Scientist: The target is a transposase from Streptococcus. What is the site like?

Colleague: It spans several helices and nearby loops, mixing lysines and arginines with polar and hydrophobic side chains. Every structure and change in binding here is computed, not measured.

Scientist: The target's sequence is: MNSPITSIPGIGSRLGAIILAEIKTIHNFKNPNQLQAFAGLDPAIYQSGQMDNTGHMVKRGSSYLRYALIQAAKLISMYSPHFKAYLRLKISQGKHYNVAVTLVAKKLIRIIYHLLKNNQTFDEAKLR

The starting design, a 94-residue minibinder, is: SKKELIKKLEKLAKKKDPDAKAFFKAFVKLRKAIKKSGDPDNKELKDEMYDAFSKLVKKFPDVQEDFSIYLYIYVDEDDEELDEAKEKILKKLN

Would changing binder Lys43 to Arg and Tyr50 to Glu, both in helix 3, be expected to raise or lower binding?

Colleague: Lower it, most likely. Arg43 keeps the salt bridge to target Asp42. Glu50 pairs with target Arg110 but gives up the ring's packing against target Asn31, Pro32 and Asn33, and the binder shifts. That packing may be worth more than a charge pair, though neither change is tested alone.

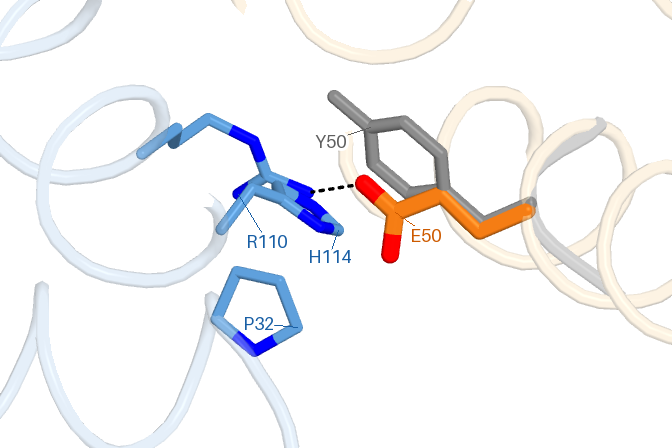
Tyr50 to Glu, old binder overlaid on the new pose, with the old side chain gray, the new orange, and target Pro32, Arg110 and His114 blue. In every panel, a dashed line is a polar contact in that particular model; a bond that most other predictions lack is treated as absent in the text.

Scientist: With Gln64 to His, in helix 4, would the modelled binder hold on more firmly?

Colleague: No, less firmly. Glutamine only grazes target Lys117 and Asn118, while histidine hydrogen-bonds to Asn118, so the contacts don't explain the predicted loss. The starting design remains the current lead.

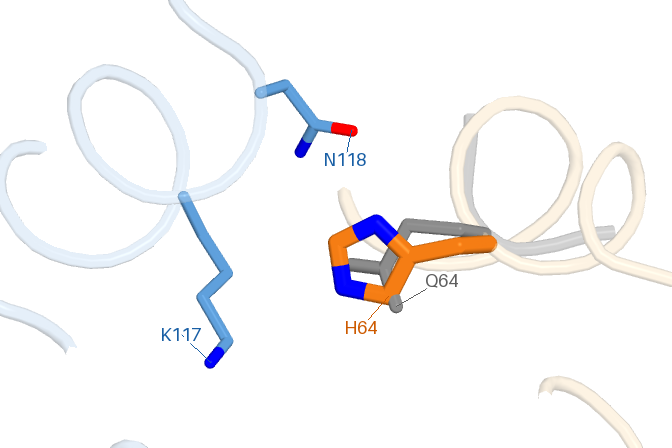
Gln64 to His beside target Lys117 and Asn118.

Scientist: Would you call a mutant with Glu65 to Gln, also in helix 4, stronger or weaker?

Colleague: Stronger, by prediction, and it becomes the current lead. Glutamate hydrogen-bonds to target Gln120, whereas glutamine has no lasting partner. Elsewhere, binder Tyr72 gains packing against target Lys117. Removing a negative charge may let the helix settle better, but no new contact at position 65 accounts for the gain.

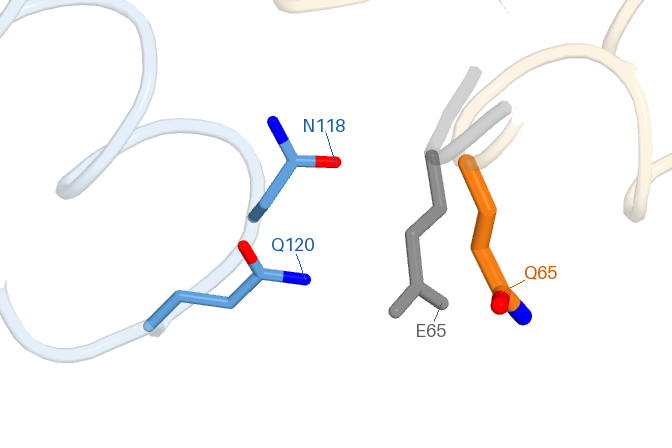
Glu65 to Gln beside target Asn118 and Gln120.

Scientist: Relative to that lead, should Ser68 to Gly in the same helix raise or lower binding?

Colleague: Raise it, the prediction says, so Gly68 is carried forward too. Serine's hydrogen bonds to target His114 and Asn118 give way to a faint touch on His114. The binder repositions, and its Ser1 pairs backbone to backbone with target Lys126 and Arg128. Glycine usually destabilizes a helix, but here losing the side chain may allow a better fit.

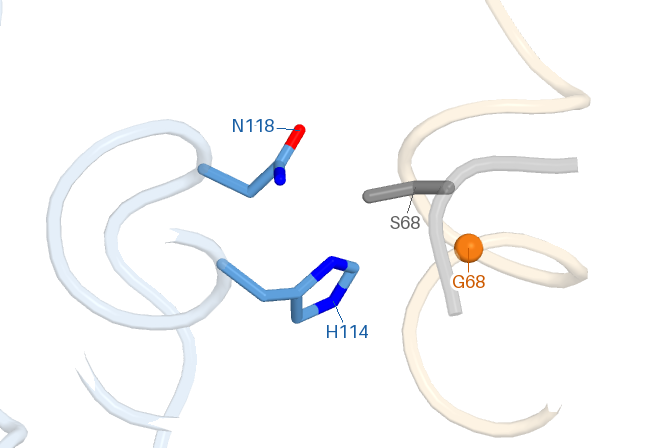
Ser68 to Gly beside target His114 and Asn118.

Scientist: Would Gln65 to Tyr with Tyr70 to Glu, both in helix 4, give a firmer predicted hold?

Colleague: No, a far looser one is expected. In the current lead, Gln65 rests against target Asn118, and Tyr70 against target Lys126. Tyr65 makes a backbone hydrogen bond to that lysine, and Glu70 adds a salt bridge to it. These favorable-looking contacts leave the drop unexplained.

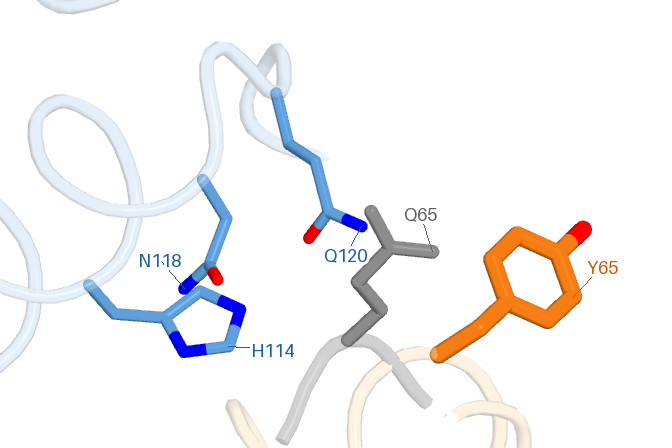
Gln65 to Tyr beside target His114, Asn118 and Gln120.

Scientist: How about Asp51 to Arg in helix 3, together with Tyr70 to Arg?

Colleague: Far weaker, as computed, with no reliable placement of the binder. Asp51 lies near target Lys30 and Asn31, and Tyr70 leans on target Lys126. Putting arginines beside these lysines could cause repulsion, though neither change can be singled out.

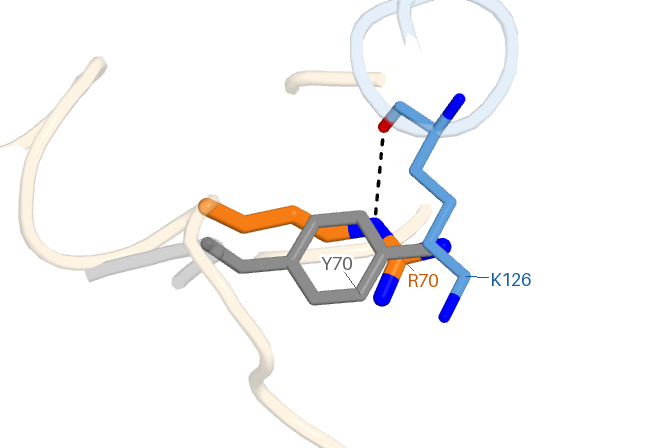
Tyr70 to Arg with target Lys126.

Scientist: Which way should binding move with Tyr74 to Asn in helix 4 and Asp76 to Leu in the following loop?

Colleague: Sharply down, by prediction, and no convincing complex emerges. Tyr74 lies against target His82 and hydrogen-bonds to the backbone of target Lys126 and Leu127, while Asp76 bridges to target Lys107 and Arg110. Asparagine lacks the ring's reach and leucine the charge, so either could be responsible.

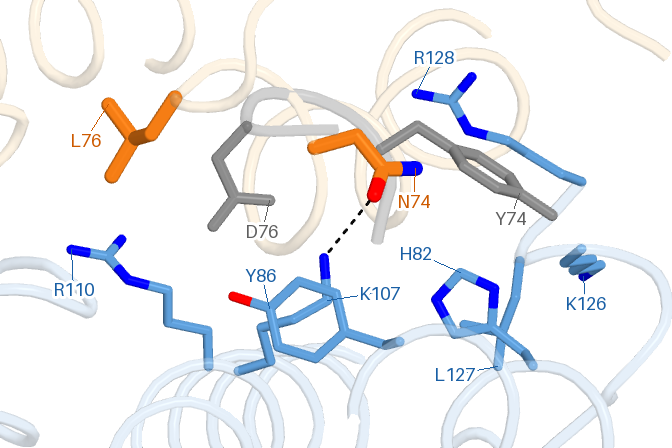
Tyr74 to Asn and Asp76 to Leu, with target His82, Lys107, Arg110, Lys126 and Leu127.

Scientist: Would the modelled binder grip more firmly with Ile73 to Met in helix 4 and Asp76 to Ser?

Colleague: No, much less firmly, and its predicted position is uncertain. Ile73 nestles against target Ile111 and Leu127, a hydrophobic patch that a longer, more flexible methionine may fit poorly. Serine also removes the charge with which Asp76 engages target Lys107 and Arg110.

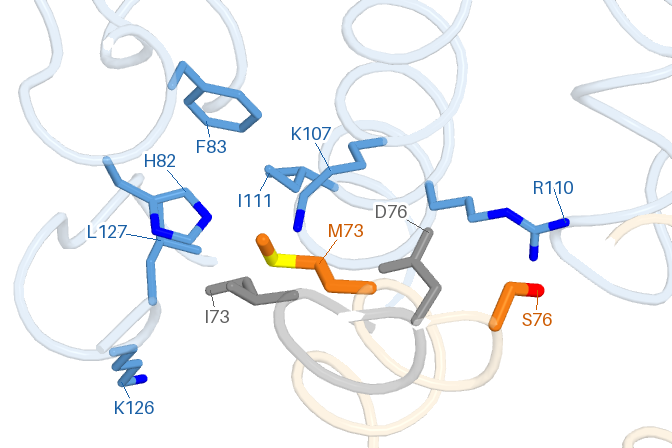
Ile73 to Met and Asp76 to Ser, with target Lys107, Arg110, Ile111 and Leu127.

Scientist: If Gln64 to Leu and Val75 to Ile are made in helix 4, is the prediction stronger or weaker?

Colleague: Stronger, and both join the current lead. Leu64 only brushes target His114, and position 75 just skims target Arg110 before and after. The new contacts lie elsewhere: binder Lys2 meets target Leu127, binder Tyr50 meets target Arg110, and binder Asp51 hydrogen-bonds to target Asn31. The predicted benefit may be indirect, perhaps from a steadier helix, and belongs to the pair.

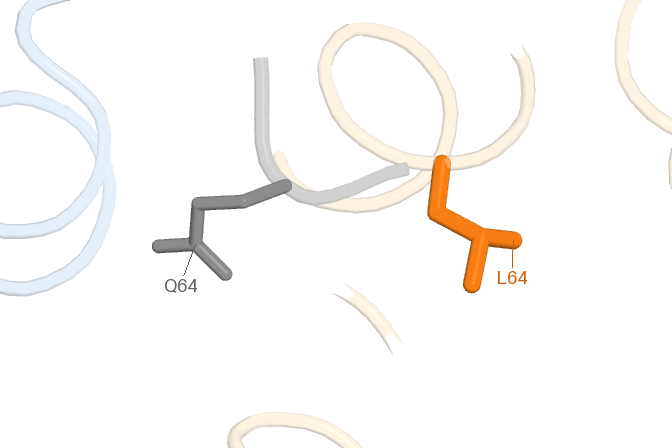
Gln64 to Leu, old binder overlaid on the new pose, with no target residue near enough to draw.

Scientist: Would Lys43 to Asn be expected to raise or lower binding?

Colleague: Lower it greatly, most likely. Asparagine hydrogen-bonds to target Asn33 and Asp42, but lysine's salt bridge to Asp42 disappears and the binder moves. This acidic spot seems to prefer a positive partner, although the earlier arginine mutant shows that keeping the bridge is no guarantee.

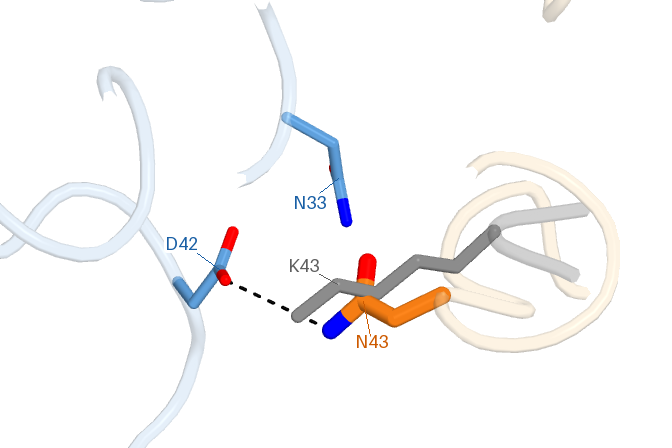
Lys43 to Asn beside target Asn33 and Asp42.

Scientist: Would Lys2 to Leu, in helix 1, with Asp51 to Ser tighten the predicted hold?

Colleague: No, it is computed to loosen greatly. Position 2 trades packing against target Leu127 for a glancing contact with target Arg128. Ser51 loses aspartate's salt bridge to target Lys30 and hydrogen bond to target Asn31, and the pose changes. Two separate attachments go at once, so their shares are unclear.

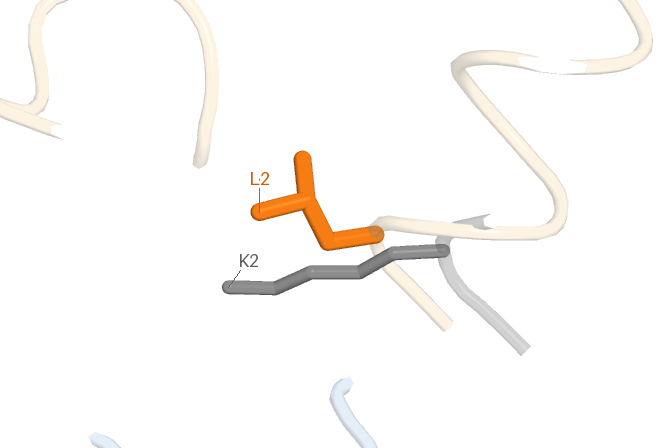
Lys2 to Leu, old binder overlaid on the new pose, with no target residue within drawing range.

Scientist: Stronger or weaker with Ser1 to Asp, at the binder's tip, and Val57 to Ser in helix 3?

Colleague: Much weaker, as modelled. Asp1 loses the backbone pairing with target Lys126 and forms no salt bridge, despite the basic residues nearby. Ser57 gives up valine's marginal contact with target His114 and Asn118, and might also support the binder's fold less well.

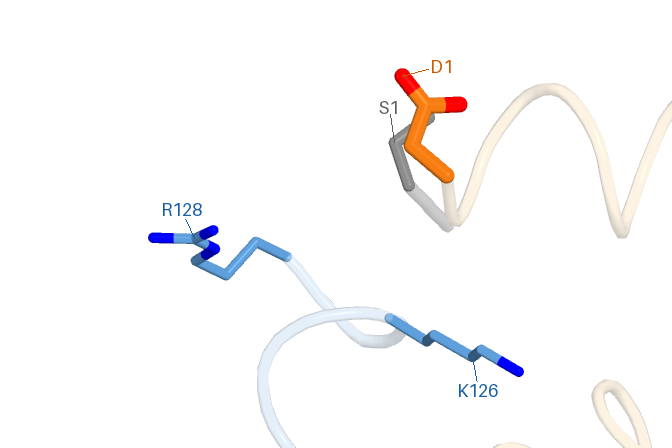
Ser1 to Asp beside target Lys126 and Arg128.

Scientist: Should Lys46 to Tyr, in helix 3, raise or lower predicted binding?

Colleague: Lower it, by a lot. Lysine sits near target Arg110, a like charge, and tyrosine replaces that apparent repulsion with packing. However, binder Tyr50 loses its contact with target Asn33 and Arg110. The new ring may displace a more useful one.

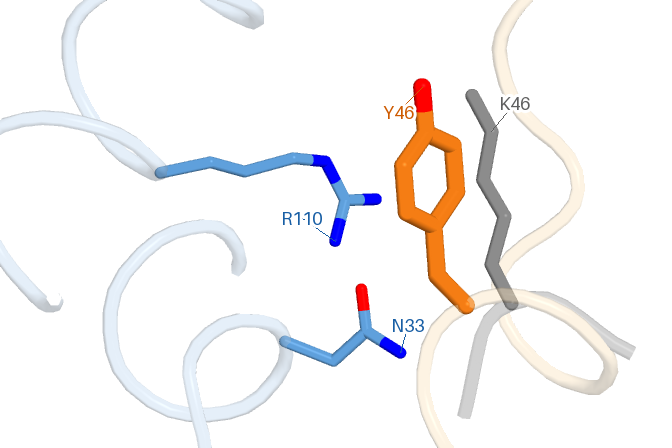
Lys46 to Tyr beside target Asn33 and Arg110.

Scientist: With Asp47 to His in helix 3 and Asp66 to Met in helix 4, would the binder hold more firmly?

Colleague: No, far less firmly by prediction, with no dependable pose. Asp47 hydrogen-bonds to target Asn31 and Asn33. Asp66 hydrogen-bonds to target Gln120 and forms a salt bridge with target Lys126. Bulkier residues without the negative charge probably cannot maintain both networks.

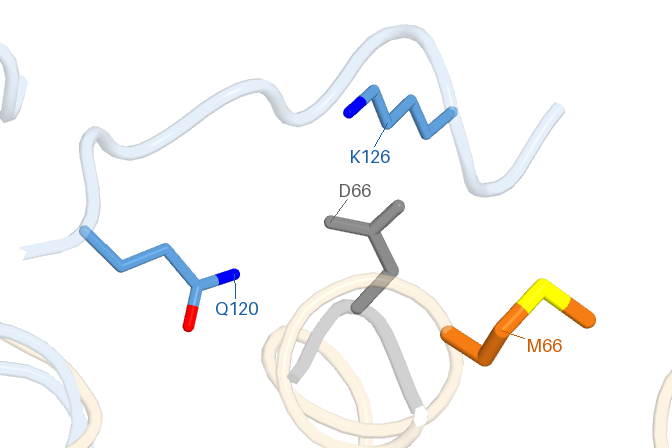
Asp66 to Met, mutant overlaid on the earlier design's pose, with target Gln120 and Lys126.

Scientist: Would you call Tyr72 to Trp, in helix 4, stronger or weaker?

Colleague: Far weaker, as predicted. Tyrosine fits among target Pro32, Arg110 and His114, with a backbone hydrogen bond to Arg110. Tryptophan merely grazes target Lys107 and His114 as the binder shifts. The space seems too tight for the larger double ring.

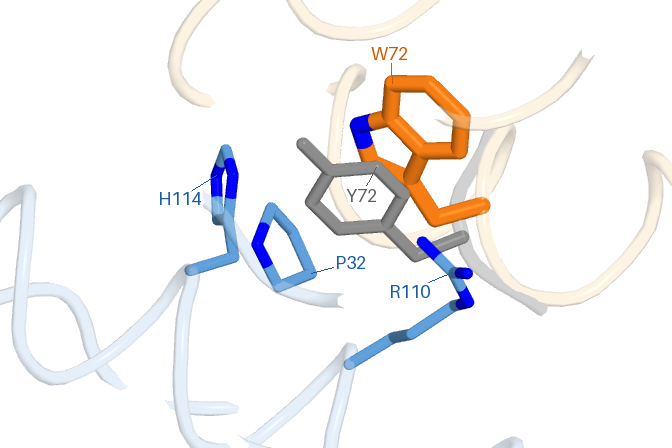
Tyr72 to Trp beside target Pro32, Arg110 and His114.

Scientist: Is Ile73 to Val expected to raise or lower binding?

Colleague: Lower it substantially, most likely. In the current lead, isoleucine contacts target His82, Phe83, Ile111 and Phe122. Valine keeps the backbone hydrogen bond to target Lys107 and picks up target Leu127, but misses both phenylalanines. One carbon less apparently leaves this pocket underfilled.

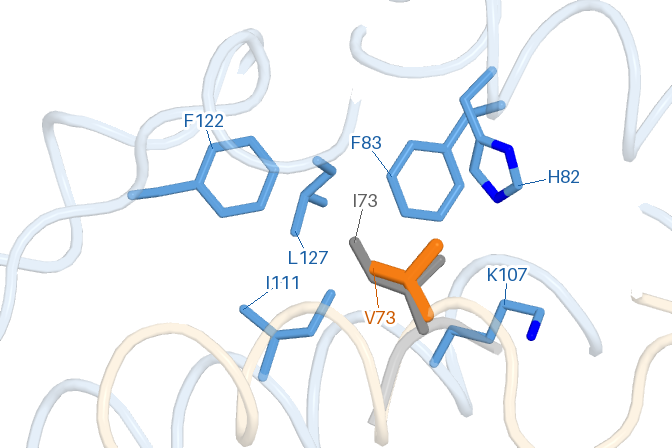
Ile73 to Val among target His82, Phe83, Lys107, Ile111, Phe122 and Leu127.

Scientist: Would Ser1 to Ala make the modelled grip firmer?

Colleague: No, much less firm. The backbone hydrogen bond moves from target Lys126 to Arg128, while binder Ile73 loses target Phe122 and binder Glu77 loses its hydrogen bond to target His82. Both replacements for Ser1 break the Lys126 pairing, so serine may help position the chain's tip.

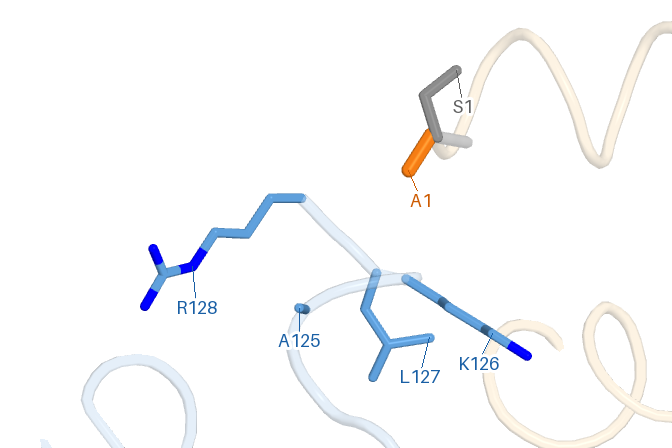
Ser1 to Ala beside target Ala125, Lys126, Leu127 and Arg128.

Scientist: Does Tyr74 to Val come out stronger or weaker?

Colleague: Much weaker, by computation. The tyrosine ring rests on target His82, which valine hardly reaches, and binder Tyr50 also comes away from target Arg110. As with the asparagine tried here, a short side chain seems a poor substitute for the ring.

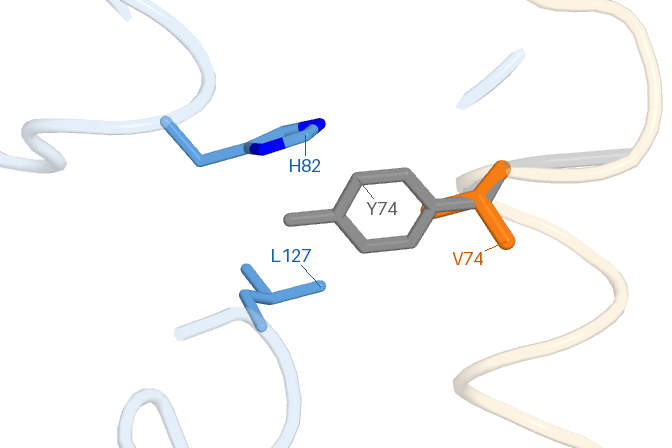
Tyr74 to Val beside target His82 and Leu127.

Scientist: Would Lys2 to Pro be expected to raise or lower binding?

Colleague: Lower it, most likely. Lysine lies against target Leu127, while proline makes no persistent contact. Leucine here loses that packing too, suggesting that lysine's long, flexible chain is useful. Proline may also restrict the backbone.

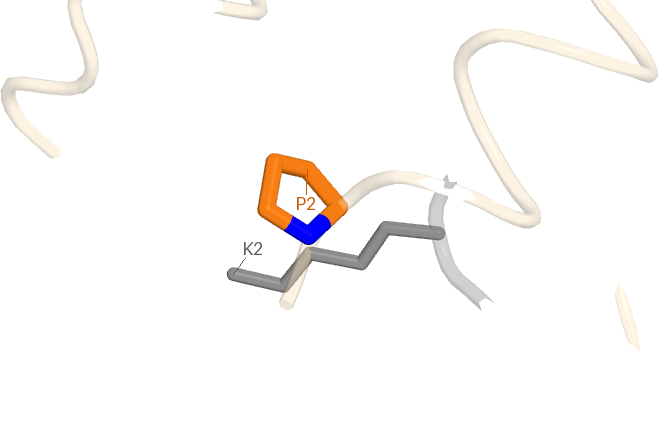
Lys2 to Pro, old binder overlaid on the new pose, with no target residue close enough to show.

Scientist: Which design is best overall?

Colleague: The one carrying Gln64 to Leu, Glu65 to Gln, Ser68 to Gly and Val75 to Ile. It is predicted to bind far better than the start, with a confidently modelled interface.

Its sequence is: SKKELIKKLEKLAKKKDPDAKAFFKAFVKLRKAIKKSGDPDNKELKDEMYDAFSKLVKKFPDVLQDFGIYLYIYIDEDDEELDEAKEKILKKLN

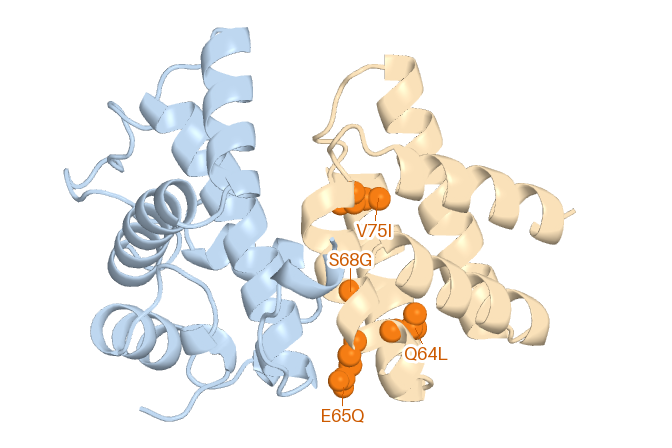
The final complex, target pale blue and binder pale orange, with side chains that differ from the start as orange spheres.

Scientist: So what does this target want from a binder?

Colleague: The predictions favor a closely fitted helix 4. That means tyrosine at binder position 72 among target Pro32, Arg110 and His114, isoleucine at 73 reaching target Phe83 and Phe122, and tyrosine at 74 against target His82. They also favor neutral Gln65, tiny Gly68 and, as a pair, Leu64 and Ile75.

Around that core, they favor matching charges: binder Lys43 with target Asp42, and binder Asp51, Asp66 and Asp76 with target Lys30, Lys126 and Lys107, respectively. Binder Asp47 and Tyr50 supply hydrogen bonds and packing around target Asn33, while binder Ser1 and Lys2 hold the target's tail.

They argue against resizing the core side chains, altering the binder's first two residues or adding a ring at 46. Removing those aspartates also looks costly, though each is replaced only alongside another change. A new local contact is no assurance of better predicted binding, so judge a change by how the whole interface responds.